User: The target is a nuclear transport factor 2 family protein from Xanthomonadaceae.

Target sequence: MEKAKTLESRLRTFRRLVRTGLLLLALAALAACARDTPETALRAQLQRMQAAATERRAGDFMEGVSADFIGNDGMDRAALHNLMRAQVLSNSTIGVTIGPVEFEEKSGQATLRFTALLTGSQGRFIPDSAQTYSIITGWRLEDGEWRVYYAQWKPNP

Starting minibinder sequence: QSDFEEFNKHAKRLMRLLRKAAKDGKDAMEAAFDEFMKEFMAQGHPKAEEYAEQFRQFFDQILQ

Here is the predicted structure of the unmutated complex.
Amino acid sequence: MEKAKTLESRLRTFRRLVRTGLLLLALAALAACARDTPETALRAQLQRMQAAATERRAGDFMEGVSADFIGNDGMDRAALHNLMRAQVLSNSTIGVTIGPVEFEEKSGQATLRFTALLTGSQGRFIPDSAQTYSIITGWRLEDGEWRVYYAQWKPNP
Amino acid sequence: QSDFEEFNKHAKRLMRLLRKAAKDGKDAMEAAFDEFMKEFMAQGHPKAEEYAEQFRQFFDQILQ
Repeated sequence: MEKAKTLESRLRTFRRLVRTGLLLLALAALAACARDTPETALRAQLQRMQAAATERRAGDFMEGVSADFIGNDGMDRAALHNLMRAQVLSNSTIGVTIGPVEFEEKSGQATLRFTALLTGSQGRFIPDSAQTYSIITGWRLEDGEWRVYYAQWKPNP
Repeated sequence: QSDFEEFNKHAKRLMRLLRKAAKDGKDAMEAAFDEFMKEFMAQGHPKAEEYAEQFRQFFDQILQ
């Protein structure tokens, strides 16, 4: 009787330790995924912003944009947000397709260079607008998130 | 030449061809795309298959 109760107590303690160990392993696995290479994390952020734009979610797109963002012709973050809203209001369907992305890292910052196709339509088979852009972007980590602080885009004639 | 500059050059050509073909409808756009892809693949770029996948994604997006 007494030995059986002691064994049950040890087994219960062992199961708690194993359960705690499994939880710590799960947390470490999540942390390991969060420690993906700078390039992998940045490409994932670009994909999230692509999805937000395609889904016409201007606010979610802007979460990837730095407070001190500067774009074409000195466009700041607020002006970019208004441009995104204007695109959402003007199109019932938005397409964003990104070509091969060239990545370069310098001094805790990164540059992405790519060609993007942007389309907009009002539900037609062929979009009302379709334009490729040559895009160059500057990125930095802000509070553990990659945010774009610089962008230049040039329409391809 | 970087991958960006090379891909962009071909993407510009593709867009010009598709804009011209669009005046004659979807079938003309498909024919122009097929011809572009034949010419591109014949050039033998080291990343030809990767670029071709991206050109197809561009074309599919345009036709949605």

Expert: The structures and binding effects are all predictions, not measurements, and may be mistaken.

User: What does the binder mutation K12E do?

Expert: It gives a large predicted gain and becomes the running best. On helix 1, K12 touches target N156, while E12 reaches P157 too. Elsewhere, binder F7 picks up target L117 as binder M15 and I62 lose it. The benefit may come from this resettling, but the contacts don't clearly explain its size.

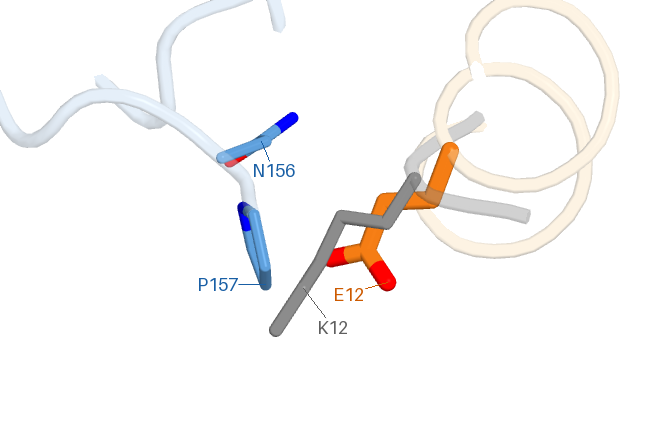
K12E beside target N156 and P157, with the old side chain gray, the new one orange and target residues blue. The close-ups each come from a single predicted structure, whose polar contacts are dashed; the text goes by what most predictions agree on, which may be fewer bonds.

User: With E12 in place, what about F4N+E12S?

Expert: The predicted effect is strongly negative. F4, on helix 1, lies across target E102, R113, F114, T115 and S134. The smaller N4 hydrogen-bonds to T115 but gives up R113 and S134, and S12 only grazes the target. Losing the broad aromatic surface is a plausible cost, though either mutation could be responsible.

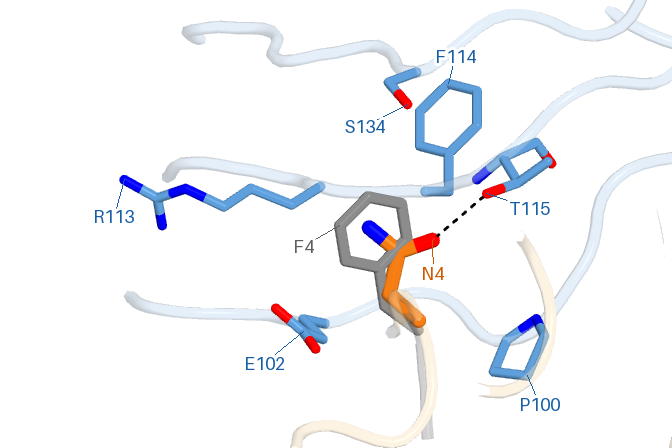
F4N among target E102, R113, F114, T115 and S134.

User: And E12R+L63M?

Expert: This step is a predicted gain, and both mutations carry forward. R12 keeps target N156 and P157, while binder R19 gains a hydrogen bond to the target's A130 backbone. On helix 3, L63 touches target F125, but M63 has no steady partner. Neither mutation can be credited alone. Since both E12 and R12 feature in gains, a simple charge preference seems unlikely.

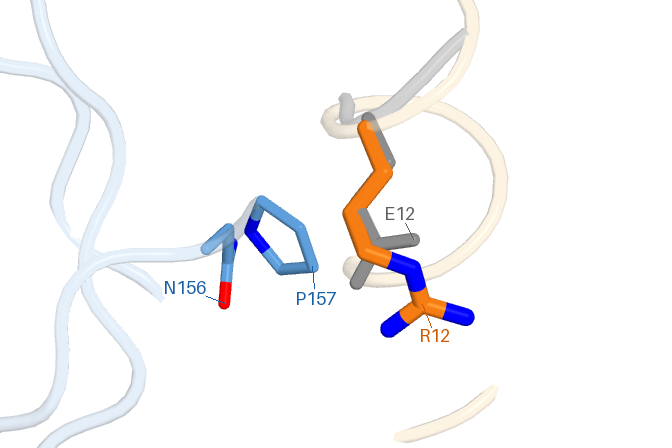
E12R next to target N156 and P157.

User: How does N8Y+Q54T fare?

Expert: It brings a large predicted loss. N8, on helix 1, hydrogen-bonds to target T115 and S134, whereas Y8 just rests against N156. On helix 3, Q54 bonds to the target's I98 backbone, which the shorter T54 hardly reaches. Both mutations remove hydrogen bonds to the target's strands, a likely source of the loss.

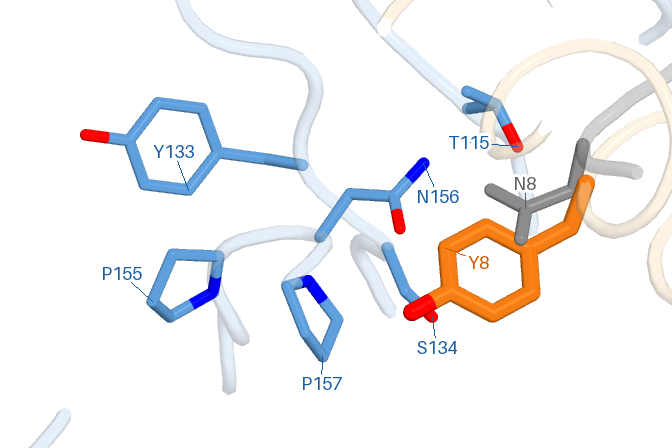
N8Y with target T115, S134 and N156.

User: What happens with M29F+F58G?

Expert: The predicted effect is strongly negative. In the running best, M29 on helix 2 touches target I126, and F58 on helix 3 covers target L117, T119, A130 and T132. The variant can't be placed reliably, so its contacts are unknown. Glycine removes a hydrophobic side chain and tends to destabilize helices, either of which could matter.

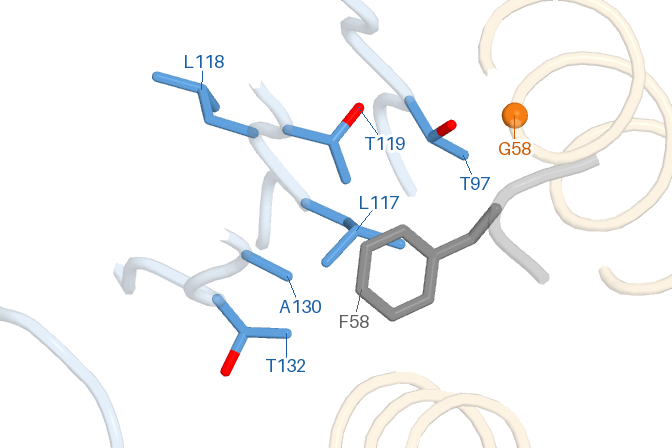
F58G near target L117, T119, A130 and T132.

User: What about Q57Y+F58W?

Expert: That is also a large predicted loss. Binder Q57 had a hydrogen bond to target T97, beside the patch under F58, but no dependable arrangement emerges for the variant. Two bulky neighboring rings may be hard to fit against these strands.

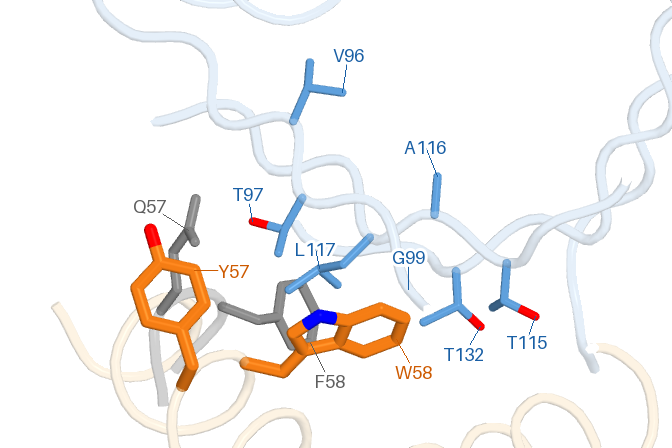
Q57Y+F58W with target T97, T115, L117 and T132.

User: And F58M+I62F?

Expert: The predicted effect is very negative. M58 touches target T97 and L117, giving up the ring's contacts with T119, A130 and T132. One helical turn along, F62 meets target A130 just as I62 does, so its extra bulk finds no new partner. This step can't separate the two effects.

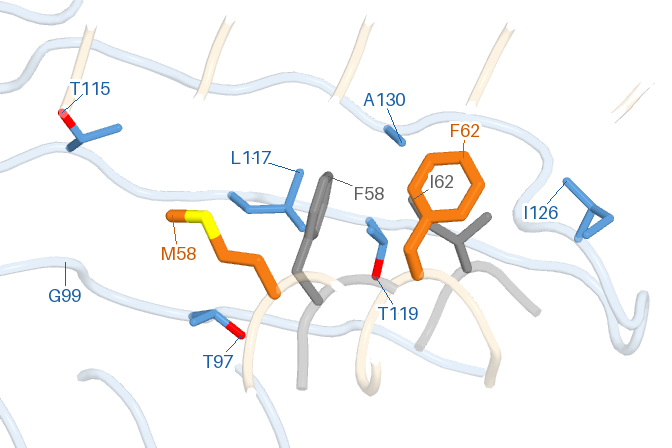
F58M+I62F among target T97, L117, T119 and A130.

User: What does F4R+R12E do?

Expert: It produces a large predicted loss. The complex is too uncertain to say what replaces F4's contacts around target R113 and F114, or R12's with target N156 and P157. Because E12 was tolerated earlier, suspicion falls on F4R, which would put a positive charge near target R113.

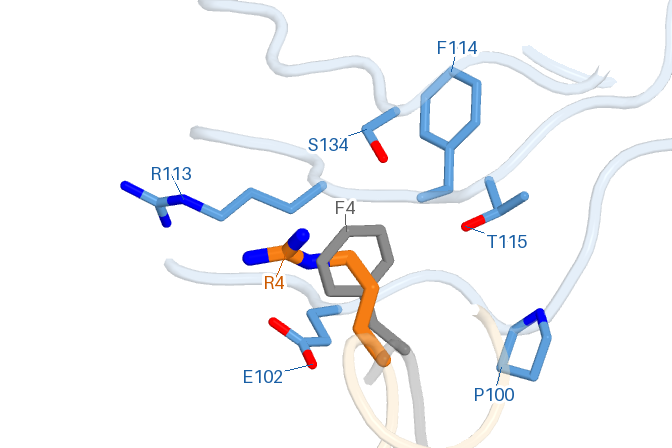
F4R beside target E102, R113, F114 and S134.

User: How about R12Y+Q54A?

Expert: Here too the predicted loss is large. Y12 leaves target N156 and P157 to hydrogen-bond with Q131 and the T132 backbone, while A54 cannot keep the bond to the target's I98 backbone. The binder shifts, its S2 and F4 lose target E102, and its D3 approaches that same acidic residue, which probably adds repulsion.

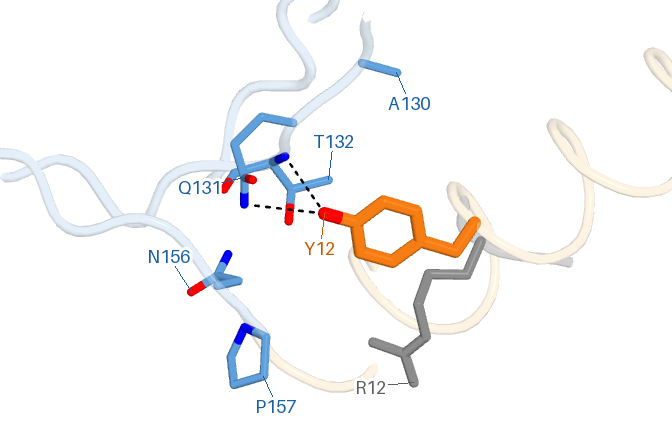
R12Y with target Q131, T132, N156 and P157, the old binder superimposed on the new placement.

User: What comes of Q54P+F58A?

Expert: A strongly negative predicted effect. P54 touches target I98 without the hydrogen bond, and A58 reaches only target T97, abandoning the patch around L117. The binder shifts here as well. Proline may distort helix 3, and alanine is probably too small to replace the ring.

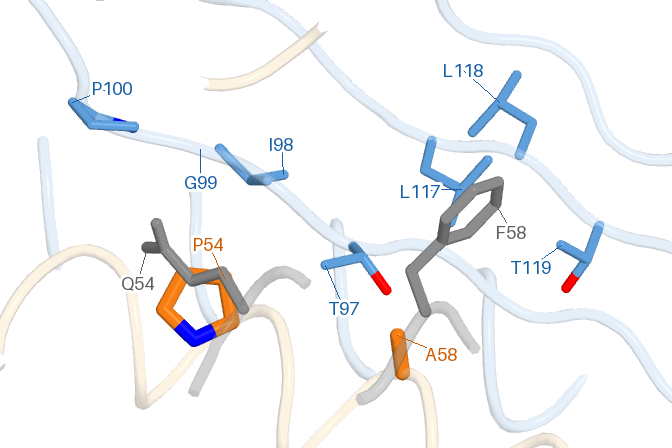
Q54P+F58A near target T97, I98, G99 and L117.

User: And M15A+Q54H?

Expert: This step shows a large predicted loss. M15, on helix 1, rests against target A130 and T132, whereas A15 only brushes T132. H54 lies against target G99 and P100, without Q54's bond to the I98 backbone. Losing methionine's nonpolar reach could be costly, but its effect isn't isolated.

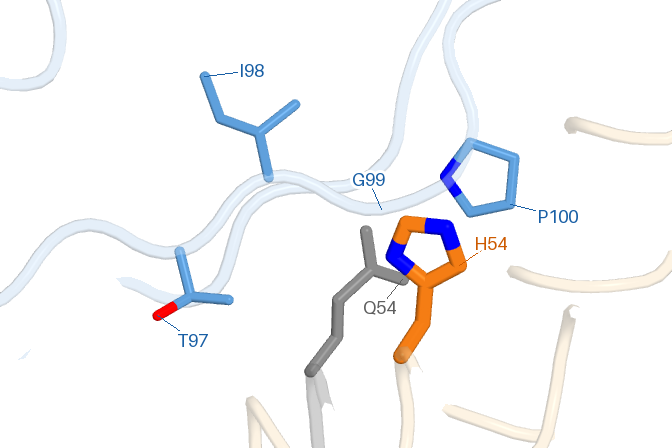
Q54H beside target T97, I98, G99 and P100.

User: What about Q54H+F58M?

Expert: The predicted effect is positive, and both join R12 and M63 in the running best. H54 keeps the hydrogen bond to the target's I98 backbone while lying against G99 and P100. M58 touches target T97 and L117, a smaller patch than F58 covered. Binder E5 gains a salt bridge to target R113, and binder Q61 a bond to the target's G95 backbone. Each mutation appeared earlier in a losing pair, so its partner seems to matter.

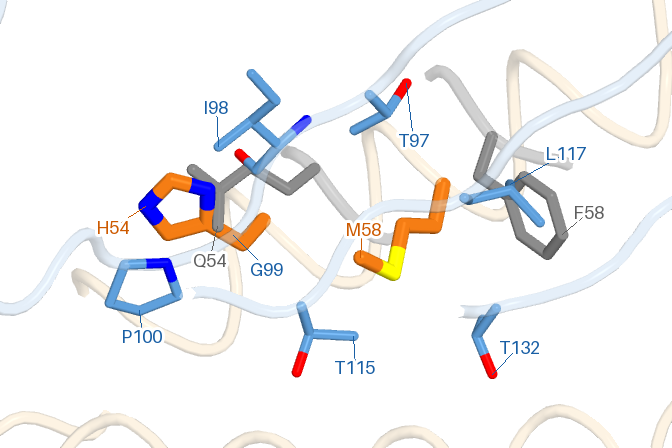
Q54H+F58M with target T97, I98, G99, P100 and L117.

User: From there, what does Q57H+I62V do?

Expert: It gives a predicted loss. Binder position 57 only skims target T97 with either side chain. I62 now rests on target L117, which the shorter V62 scarcely reaches, and binder M15 loses target A130. Thinner hydrophobic contact is a reasonable explanation.

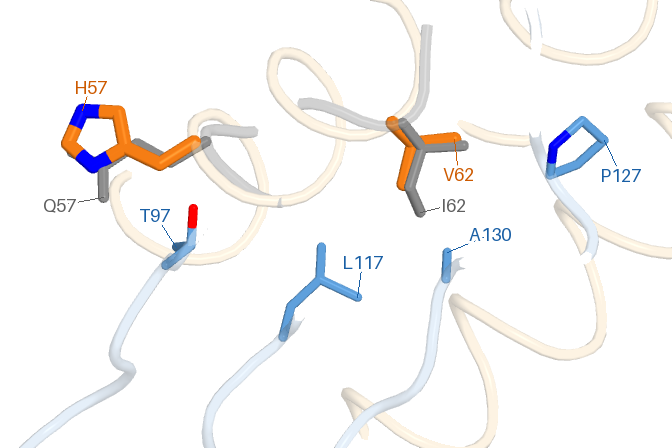
Q57H+I62V near target T97, L117 and A130.

User: And H54Y+M58Q?

Expert: The predicted effect is strongly negative. Y54 touches target I98, G99 and P100 but lacks histidine's hydrogen bond to the backbone. Q58 keeps target L117 and loses T97. The missing bond and a polar amide against leucine could both contribute.

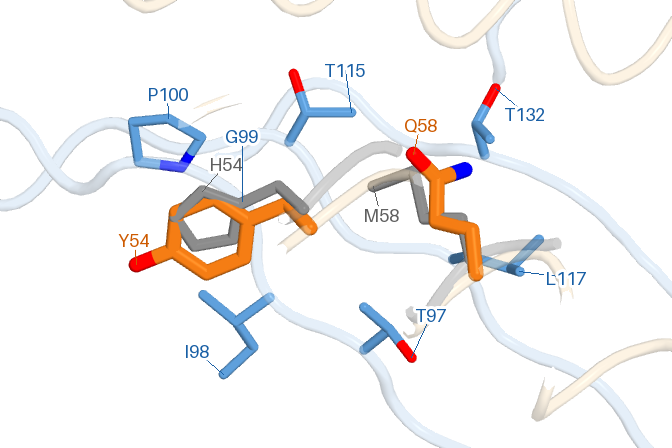
H54Y+M58Q among target T97, I98, P100 and L117.

User: How does F7T+E50S turn out?

Expert: As a large predicted loss. In the running best, F7 on helix 1 covers target G99, P100 and T115, while E50 has only a glancing contact with P100. The variant's placement is unresolved. Glycine and proline offer a surface well suited to a flat ring, so F7T is the likelier cause.

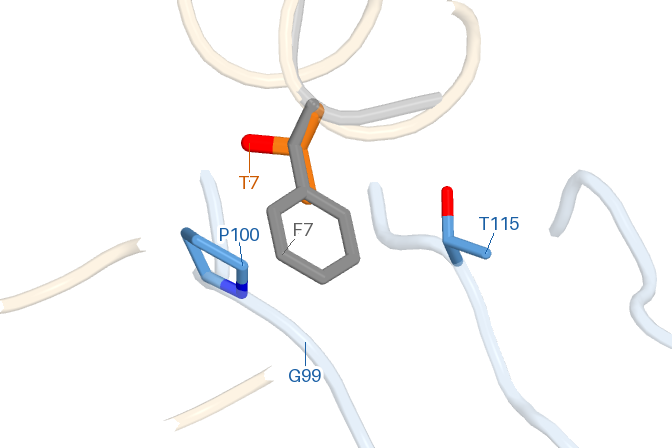
F7T with target G99, P100 and T115, the variant superimposed on the earlier design's placement.

User: What does K26L do alone?

Expert: Its predicted effect is strongly negative. K26, on helix 2, lies against target F125, while L26 makes no lasting contact. The salt bridge from binder E5 to target R113 also disappears. This single mutation shows that the position matters, perhaps because lysine's long, positively charged side chain suits an aromatic neighbor.

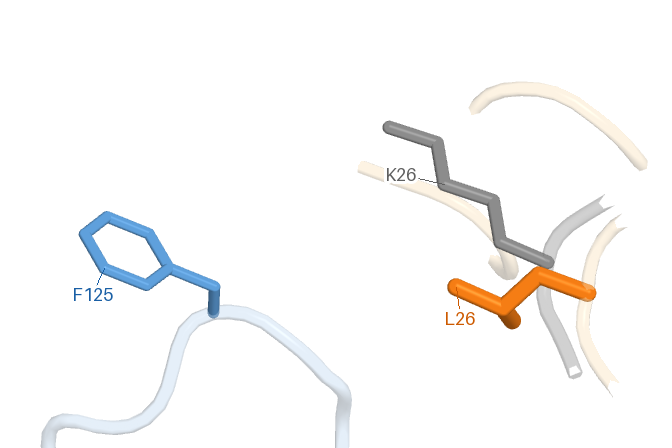
K26L beside target F125.

User: What about R12L+M58I?

Expert: A large predicted loss follows. R12 had touched target N156 and P157, and M58 target T97 and L117, but the new complex is too uncertain to read. Isoleucine branches near the backbone and may fit less readily than flexible methionine, though R12L could equally be responsible.

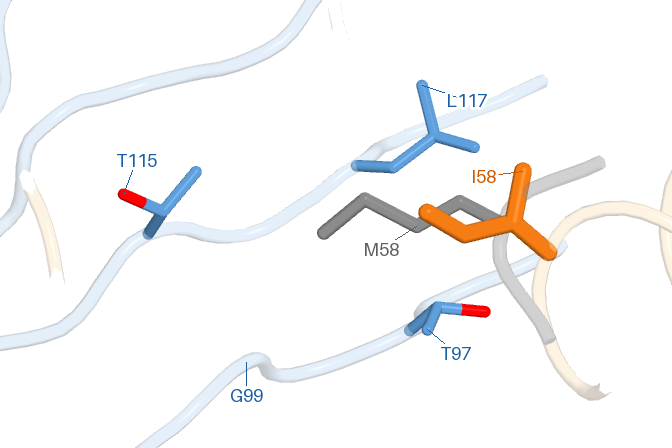
M58I near target T97, G99, T115 and L117.

User: And R12K+K26M?

Expert: The predicted effect is very negative. K12 retains arginine's contacts with target N156 and P157, while M26 trades target F125 for I126. Both are suspect, since replacing K12 earlier gave a large predicted gain and replacing K26 a large predicted loss.

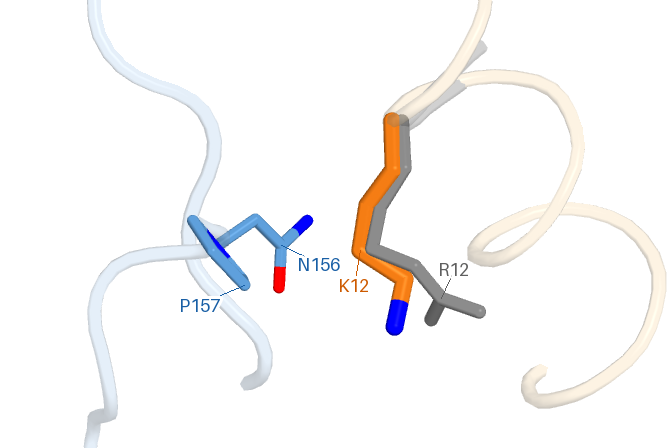
R12K next to target N156 and P157.

User: What happens with M58F+I62F?

Expert: The result is a large predicted loss. F58 keeps methionine's target partners, T97 and L117, and adds others including I98, T115 and T132. F62 trades target L117 for A130. The broader contact doesn't explain the loss. I62F has now appeared in losses beside both M58 and F58, suggesting that a ring fits poorly at 62.

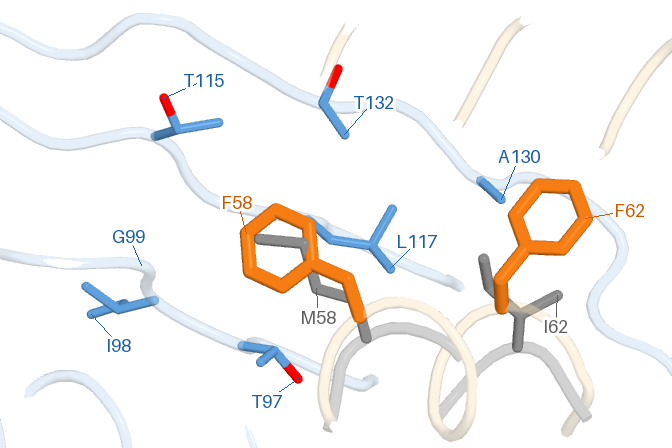
M58F+I62F among target T97, T115, L117, A130 and T132.

User: Which design is best overall?

Expert: The one carrying K12R+Q54H+F58M+L63M, a large predicted gain over the start, with a confidently modelled interface.

Its sequence: QSDFEEFNKHARRLMRLLRKAAKDGKDAMEAAFDEFMKEFMAQGHPKAEEYAEHFRQMFDQIMQ

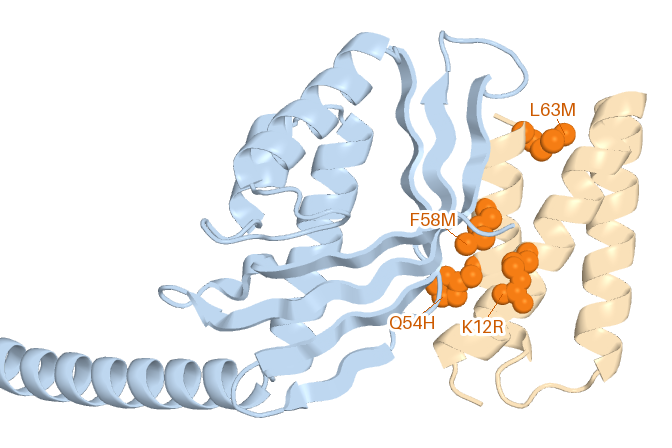
The whole final complex, with the target pale blue, the binder pale orange and side chains that differ from the start as orange spheres.

User: What does this target want from a binder?

Expert: The predictions favor nonpolar cover across the target's strands, supported by hydrogen bonds, although most evidence comes from paired mutations. On binder helix 1, that means aromatic F4 against target R113 and F114, aromatic F7 over target G99 and P100, and a long nonpolar M15 by target L117, A130 and T132. A small polar N8 bonds to target T115, S134 and N156. Arginine or glutamate serves at binder position 12, beside target N156 and P157.

On helix 2, they favor K26 against target F125. On helix 3, they favor a side chain at 54 that bonds to the target's I98 backbone, best seen with H54 paired with flexible M58. Both M58 and I62 cover target L117. Binder Q61 bonds to target G95, T97 and T119, but no mutation tests its importance.

The predictions argue against removing the rings at binder positions 4 and 7, putting a bulky ring at 8, shrinking M15 or replacing K26 with a nonpolar residue. They also disfavor designs with a tiny, polar, beta-branched or oversized residue at 58, or with valine or phenylalanine at 62.